# Reading a nanobody interface against a UPF0158 family protein

Our target is a UPF0158 family protein from an unclassified Psychrosphaera, possibly just one domain of it. Our binder is a nanobody of 120 residues. Every structure here is computed, and every effect on binding is judged from those models, not measured.

Target sequence: MIIDLDEIINAVEFVSASHVFDNEAYINRKSGDIIYIGDLIDEPAPSDLNEAGKYLQIPTKRALDLGKRLALDFTALNMPDKSGYILSVFSRSGAYERFKTLLDNRGQTENWYAYENNKIKVAVIDWCKANSINYT

Starting nanobody: QVQLQESGGGLVQPGGSLRLSCAASGSTISLYATGWYRQDPGKGRELVALIFSGGLTMYAGSVKGRFTISRDNAKNTVYLEMSSLKPEDTAVYYCNAIDQEDPDDQVAFWGQGTQVTVSS

In silico complex, binder last:
């Protein structure tokens, strides 16, 4: 079976809100369906969710190493004069809000979005290959 | 920091429609998971609808099929289109933006709220 890559990427975004919404998502390995679990999801969790080998849990952005490192790498490439500043930003909570303010001030917001989207896509593709998930 | 301003609330008869707007400033709204919450007096806030940065939408069961969340990136605004309104939908509606970029430090930003009243 083959899964739309964009559906997997959407599921990664859904589960990455887990600190706020307690969201989880799984691929049913047999059907290819993506099962969503969370406060907004009316459907009950499948009773067989813990059955070995049947489901593959969708990873968070953290599990894919798509956090602080991306912002540091982007800054080094696009705003090298801010490399020292960005390190101080990520030493405290609320770092991404301050990073996004920097992006707006430097006119870099659209470039960041494109960079992040590409890196998410590459990471999800690599994850699919590592887990024998076919995608389109 | 992103700042959010709701508008579009008001008084409407049962079965009527309203469109709520959440205008963002100080940051690009498409970088956030944006939601609409509602609150009755003396109760906690209930999540109503959510749109993720990638465009995935989710709805509470009580509003599914009646409410539609959408985003206009050119206007930096998220909307809640409400139809078939019921007295039970009466609440203060809040817009919320969740920064999802840091999986360890998700920060929520809130608007001031807009009142929706559905009464005969």
């Amino acid at each position: 079976m083959i899964i739309d890559l964009d559906e997997i990427i959407n599921a990664v975004e859904f589960v990455s809100a887990s600190h706020v919404f307690d969201n989880e998502a799984y691929i049913n390995r047999k059907s290819g369906d993506i099962i969503y679990i969370g406060d907004l999801i009316d459907e009950p969790a499948p009773s067989d969710l813990n059955e070995a080998g049947k489901y593959l849990q969708i990873p968070t952005k953290r599990a894919l190493d798509l956090g602080k490192r991306l912002a540091l790498d982007f800054t080094a490439l696009n705003m090298p004069d801010k490399s020292g500043y960005i390190l101080s930003v990520f030493s405290r909570s609320g770092a991404y809000e301050r990073f996004k303010t920097l992006l707006d001030n430097r006119g870099q917001t659209e470039n960041w979005y494109a960079y992040e989207n590409n890196k998410i896509k590459v990471a999800v593709i690599d994850w699919c290959k590592a887990n024998s998930i076919n995608y389109t | 920091q992103v700042q959010l301003q709701e508008s579009g609330g008001g008084l409407v008869q049962p079965g009527g429609s309203l469109r709520l707007s959440c205008a963002a400033s100080g940051s690009t709204i498409s970088l956030y998971a944006t939601g609409w919450y509602r609150q009755d007096p003396g109760k906690g806030r209930e999540l109503v609808a959510l749109i993720f940065s990638g465009g995935l939408t989710m709805y509470a069961g009580s509003v599914k099929g009646r409410f539609t969340i959408s985003r206009d990136n050119a206007k930096n605004t998220v909307y809640l289109e409400m139809s078939s309104l019921k007295p039970e939908d009466t609440a203060v509606y809040y817009c919320n933006a969740i920064d999802q970029e840091d999986p360890d430090d998700q920060v929520a930003f809130w608007g001031q709220g807009t009142q929706v009243t559905v009464s005969s």

Residues are numbered sequentially along each chain, not by an antibody scheme.

How does the starting design sit? The binder's CDR2, through Phe52, Leu56 and Met58, gathers around target Phe14, while binder Leu47, Leu50 and Ile98 cover target Phe21. In CDR1, Leu31 rests against target Lys100 and Tyr113. The acidic CDR3 forms salt bridges from Asp99 to target Lys100 and from Asp104 to target Arg62.

Each step makes one mutation in the baseline, the best design so far.

## 1. Asp104 to Ser

Does Asp104 to Ser improve predicted binding, or is it a liability? Neither; it's about neutral, and the baseline stands.

In CDR3, Asp104 pairs with target Arg62, which the uncharged serine only grazes. Binder Gln106 also lets go of target His19 and Val20. The salt bridge seems dispensable, perhaps because water competes well for such charges.

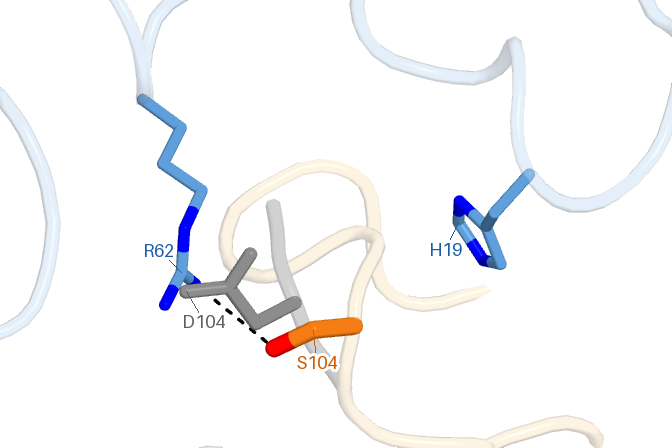
Asp104 to Ser near target His19 and Arg62, with the old side chain gray, the new one orange and target residues blue. Only one of the repeated predictions is pictured each time, with dashes for its possible hydrogen bonds; some don't hold up in repeat predictions, and the text doesn't count them.

## 2. Glu101 to Leu

True or false: with Glu101 to Leu, the binder is no longer predicted to bind as well as the baseline. True, it does less well, so we keep Glu101.

This CDR3 glutamate lies against target Tyr96 and Lys100, close to the like-charged Glu116. Leucine removes that possible repulsion, yet the model finds no reliable placement for the binder. These charged surroundings may need a polar residue, though we have no new contacts to inspect.

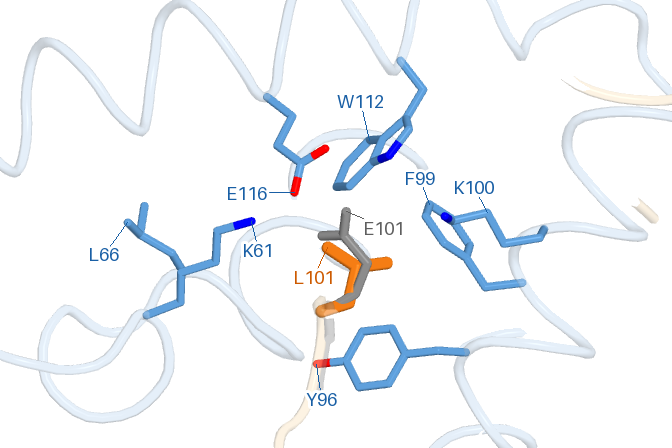
Glu101 to Leu among target residues including Lys61, Tyr96, Lys100 and Glu116.

## 3. Leu56 to Phe

With Leu56 to Phe, does the modelled binder become less sticky toward the target? No, it becomes much stickier, and this is our new baseline.

Leu56 in CDR2 touches target Asn10 and Phe14. Phenylalanine keeps both and reaches Tyr36, so its broad, nonpolar ring plausibly fills this aromatic patch better. Elsewhere, binder Ser30 meets target Tyr113 and binder Asp99 gains a backbone hydrogen bond with target His19. Against that, binder Met58 gives up target Tyr36 and Leu40, and binder Gln106 loosens from His19.

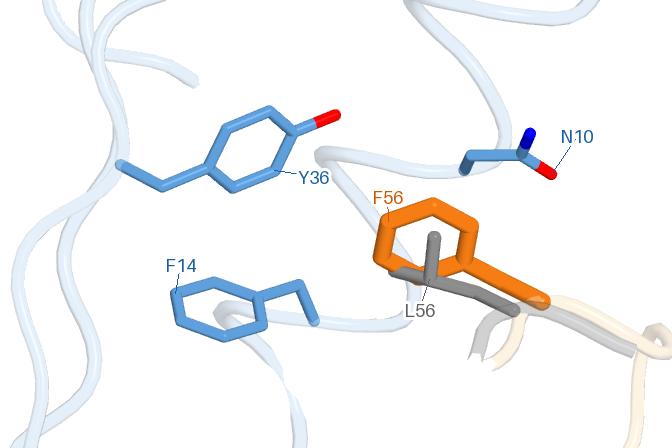
Leu56 to Phe beside target Asn10, Phe14 and Tyr36.

## 4. Phe56 to Tyr

Weaker or stronger in prediction: the binder with Phe56 to Tyr? Much weaker, so Phe56 stays.

Tyrosine adds only a hydroxyl, yet it loses target Phe14 and Tyr36 and retains just Asn10. The patch may have neither room nor a partner for that polar tip. Farther away, binder Ser30 and framework Arg71 lose target Tyr113, and binder Asp99 loses its bond to target His19. New CDR3 contacts evidently do not compensate.

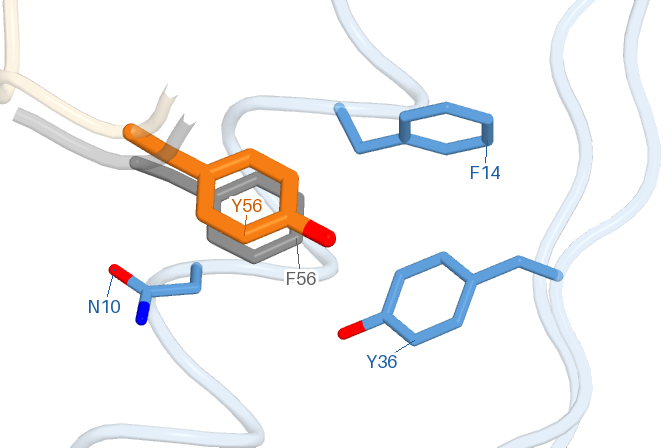
Phe56 to Tyr beside target Asn10, Phe14 and Tyr36.

## 5. Tyr32 to Leu

Does Tyr32 to Leu help predicted binding, or is it a liability? It's a serious liability, and we leave it behind.

In the baseline, this CDR1 tyrosine hydrogen-bonds to target Glu97 and leans on Lys100. Leucine cannot make that bond and finds no lasting partner. The whole binder shifts, gaining some hydrophobic contacts while its Thr28, Ser30 and Leu31 lose their holds on target Thr109, Tyr113 and Lys100, respectively. Tyr32 appears to anchor the loop.

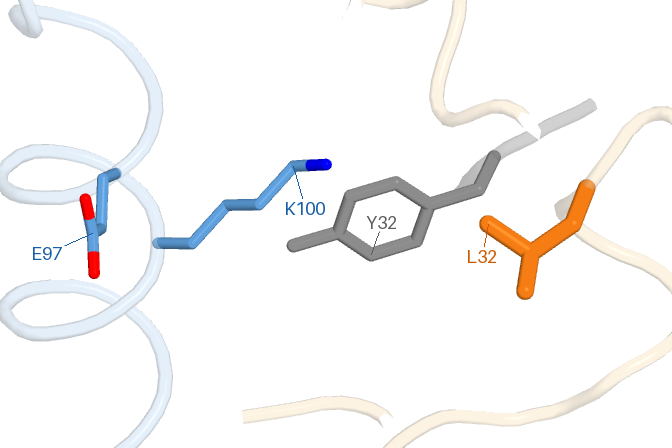
Tyr32 to Leu beside target Glu97 and Lys100.

## 6. Phe56 to Val

True or false: with Phe56 to Val, the binder is expected to fall short of the baseline. True, and by a wide margin, so we again keep Phe56.

The model no longer places the binder with confidence. Valine is nonpolar but short, and probably cannot span target Asn10, Phe14 and Tyr36 as the ring does. Taken with leucine and tyrosine, this suggests that the position needs both reach and a nonpolar tip.

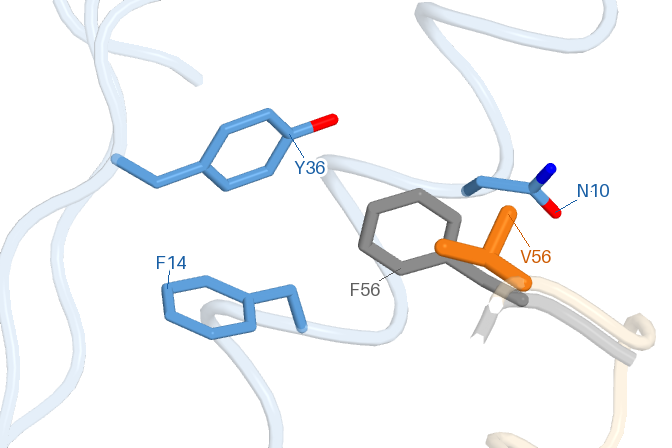
Phe56 to Val beside target Asn10, Phe14 and Tyr36.

## 7. Asp102 to Tyr

With Asp102 to Tyr, does the binder become less sticky in the model? Yes, less sticky, and the baseline is unchanged.

Asp102 in CDR3 rests against target Tyr96. Tyrosine keeps that contact and adds Gly67, while binder Asp105 gains hydrogen bonds to the target backbone. But binder Ser30 and Arg71 lose target Tyr113, and binder Asp99 loses its bond to His19. A bulky, neutral ring may suit this spot near target Arg62 less well than a small acid.

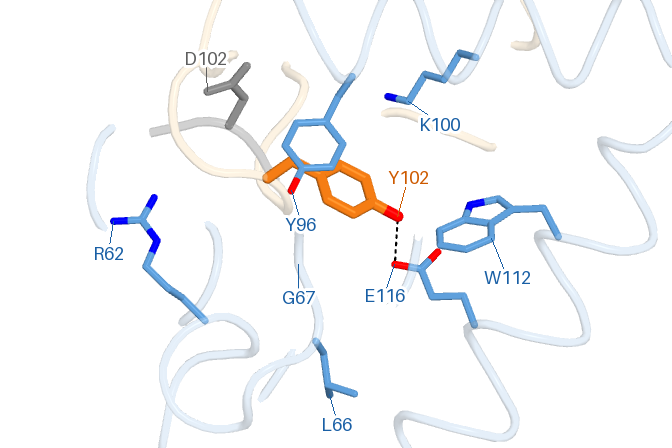
Asp102 to Tyr among target residues including Arg62, Gly67 and Tyr96.

## 8. Asp99 to Glu

Is the binder with Asp99 to Glu predicted to be weaker or stronger? Neither, so Asp99 remains.

Both acids at this CDR3 position form a salt bridge with target Lys100. The longer glutamate reaches target Tyr96, but loses the backbone bond to His19 and approaches the negative Glu97. These effects, with a few contacts gained elsewhere, may roughly cancel.

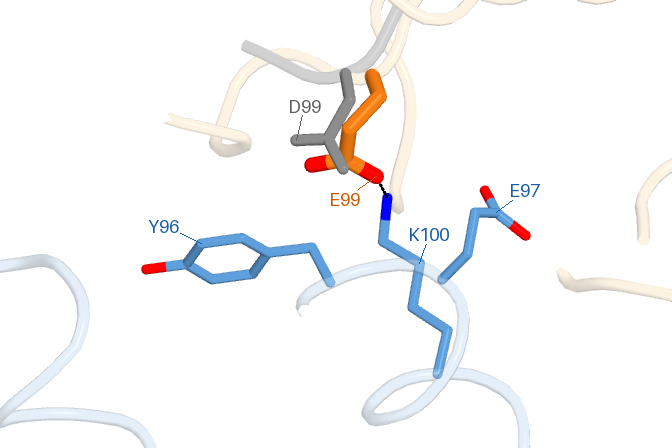
Asp99 to Glu beside target Tyr96, Glu97 and Lys100.

## 9. Tyr59 to Phe

Does Tyr59 to Phe improve computed binding, or harm it? Neither; it's about neutral and is not carried forward.

At this CDR2 position, either ring only brushes target Leu40. Binder Phe109 picks up a contact with target Glu97, to no clear effect. The hydroxyl probably matters little so far toward the edge of the interface.

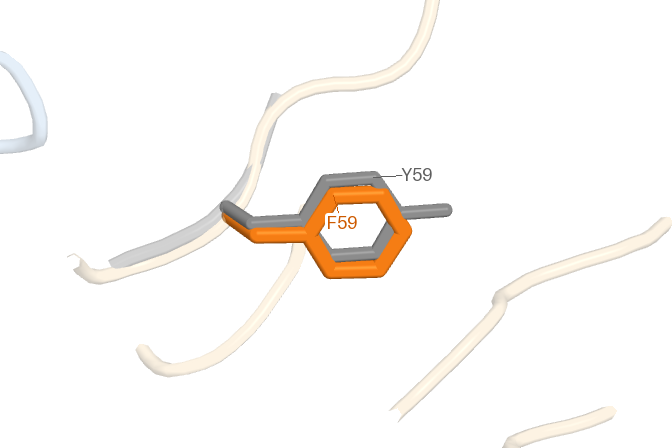
Tyr59 to Phe, with no target residue close enough to be drawn.

## 10. Leu31 to Met

True or false: with Leu31 to Met, predicted binding no longer matches the baseline. True, it is far weaker, and Leu31 stays.

Both residues at this CDR1 position make a backbone hydrogen bond with target Lys100 and lie against Lys100 and Thr109, so the local contacts don't explain the drop. Elsewhere, binder Asp104 gains a salt bridge with target Arg62, but binder Ser30 and Arg71 lose Tyr113, and binder Asp99 loses its bond to His19. Perhaps branched leucine seats the loop better than flexible methionine.

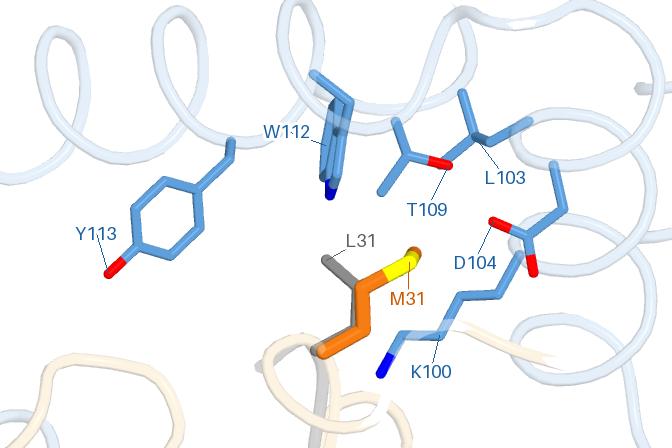
Leu31 to Met among target residues including Lys100, Thr109 and Tyr113.

## 11. Asp99 to Tyr

With Asp99 to Tyr, is the binder expected to become less sticky? Yes, far less sticky, so the baseline holds.

Tyrosine lies against target Tyr96 and Lys100, giving up the salt bridge and the backbone bond to His19. Binder Asp105 gains hydrogen bonds to the target backbone, but binder Ser30 and Arg71 again part from Tyr113. The ring may be too bulky here, disturbing how the neighboring loops sit.

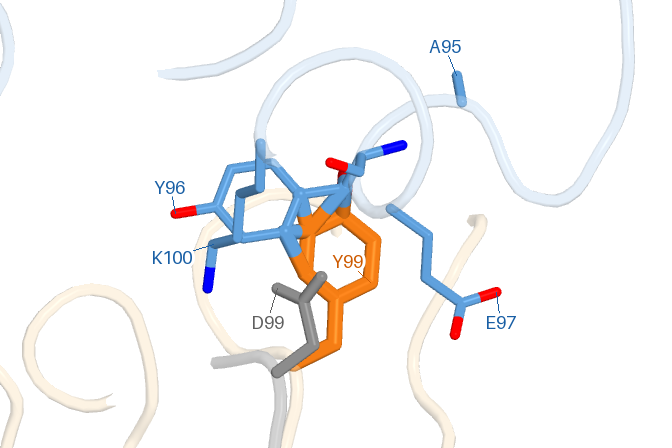
Asp99 to Tyr beside target Ala95, Tyr96, Glu97 and Lys100.

## 12. Gln106 to His

Weaker or stronger, as modelled: the binder with Gln106 to His? Neither, and we keep Gln106.

In the baseline, this CDR3 glutamine just skims target His19. Histidine settles against target Val20 instead. Trading one modest contact for another seems to change little.

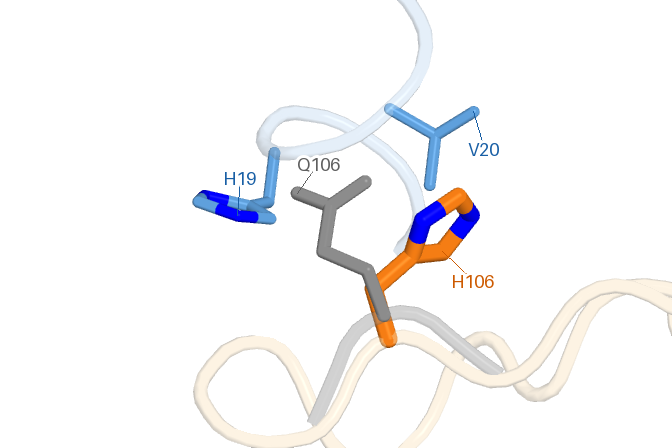
Gln106 to His beside target His19 and Val20.

## 13. Asp102 to Phe

Is Asp102 to Phe a predicted improvement, or a liability? It's a liability, so Asp102 stays.

Phenylalanine keeps target Tyr96 and adds Phe90, and binder Ser53 and Asp105 gain hydrogen bonds. Those gains do not explain the decline. Still, both rings tried here fare worse than aspartate, which suggests that its small size or its charge matters more than added contact.

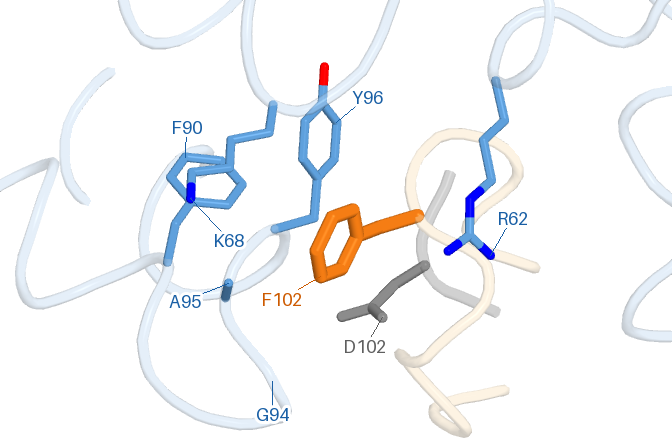
Asp102 to Phe among target residues including Arg62, Phe90 and Tyr96.

## 14. Asp105 to Arg

True or false: with Asp105 to Arg, the binder is predicted to bind less well than the baseline. False; it does about as well, and the baseline stands.

Asp105 in CDR3 touches target Gly94 and hydrogen-bonds to its backbone. Arginine makes no consistent contact. Meanwhile, target His19 loses binder Pro103 but gains a backbone bond with binder Asp102. Tolerance of a charge reversal suggests that position 105 carries little of the load.

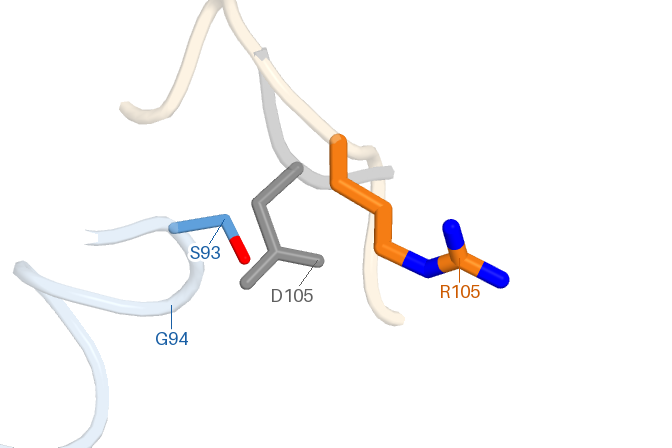
Asp105 to Arg beside target Ser93 and Gly94.

## 15. Asp99 to Ser

With Asp99 to Ser, does the binder become less sticky in prediction? No, it becomes stickier, and this is the new baseline.

Serine gives up the salt bridge to target Lys100 and the backbone bond to His19, and only grazes Ala17, Glu97 and Lys100. But look at its neighbors. Binder Glu101 switches its salt bridge from target Lys61 to Lys100, moving away from the like-charged Glu116. Binder Asp102 pairs with target Arg62, and binder Tyr32 presses against Glu97.

With glutamate neutral and tyrosine much worse, a reasonable inference is that a small, uncharged residue here lets the surrounding side chains find better partners.

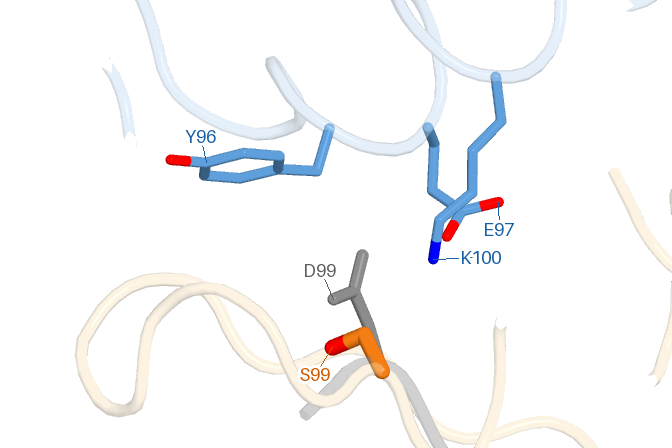
Asp99 to Ser beside target Tyr96, Glu97 and Lys100.

## 16. Ser30 to Tyr

Weaker or stronger by prediction: the binder with Ser30 to Tyr? Stronger, and we carry it forward.

Ser30 in CDR1 touches target Tyr113. Tyrosine keeps that contact and extends to Thr109, with no other contacts changing. The larger ring plausibly covers more of this helical surface without disturbing the rest.

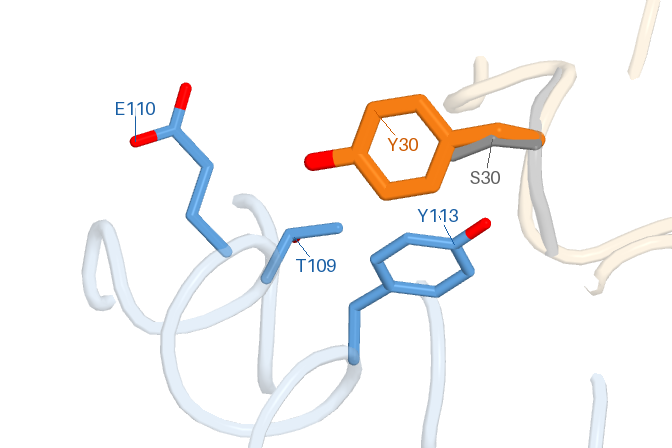
Ser30 to Tyr beside target Thr109, Glu110 and Tyr113.

## What this target wants

The best design combines Leu56 to Phe, Asp99 to Ser and Ser30 to Tyr. It is predicted to bind far better than the start, with a confidently modelled interface.

Final nanobody: QVQLQESGGGLVQPGGSLRLSCAASGSTIYLYATGWYRQDPGKGRELVALIFSGGFTMYAGSVKGRFTISRDNAKNTVYLEMSSLKPEDTAVYYCNAISQEDPDDQVAFWGQGTQVTVSS

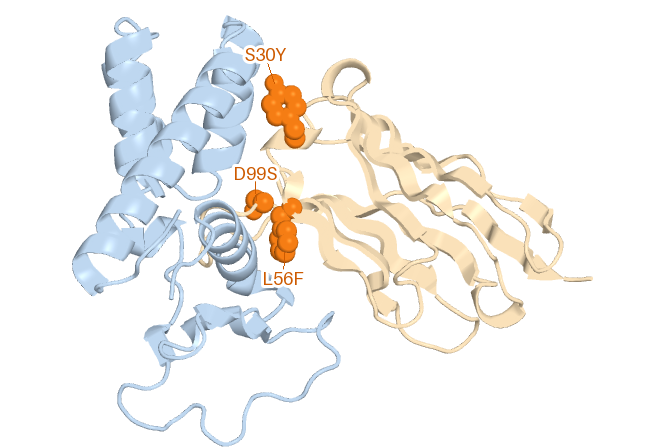
The final complex, with the target pale blue, the binder pale orange and the side chains that differ from the start as orange spheres.

The predictions favor nonpolar cover for the target's Phe14 and Tyr36 patch, with phenylalanine at binder position 56 alongside Phe52 and Met58. Binder Leu47, Leu50 and Ile98 continue to cover target Phe21, though they are untested.

In CDR1, they favor Tyr30 against target Thr109 and Tyr113, branched Leu31 beside it, and Tyr32 donating a hydrogen bond to target Glu97. In CDR3, they favor a small, neutral residue at 99, with acids at 101 and 102 facing target Lys100 and Arg62. Binder positions 59, 104, 105 and 106 each tolerate the one substitution tried.

The models argue against a short or hydroxyl-tipped side chain at binder position 56, methionine at 31, leucine at 32 or 101, and bulky rings at 99 or 102. They also counsel watching the whole interface, since several designs predicted to be weaker gain contacts in one place while binder Ser30 and Arg71 lose hold of target Tyr113.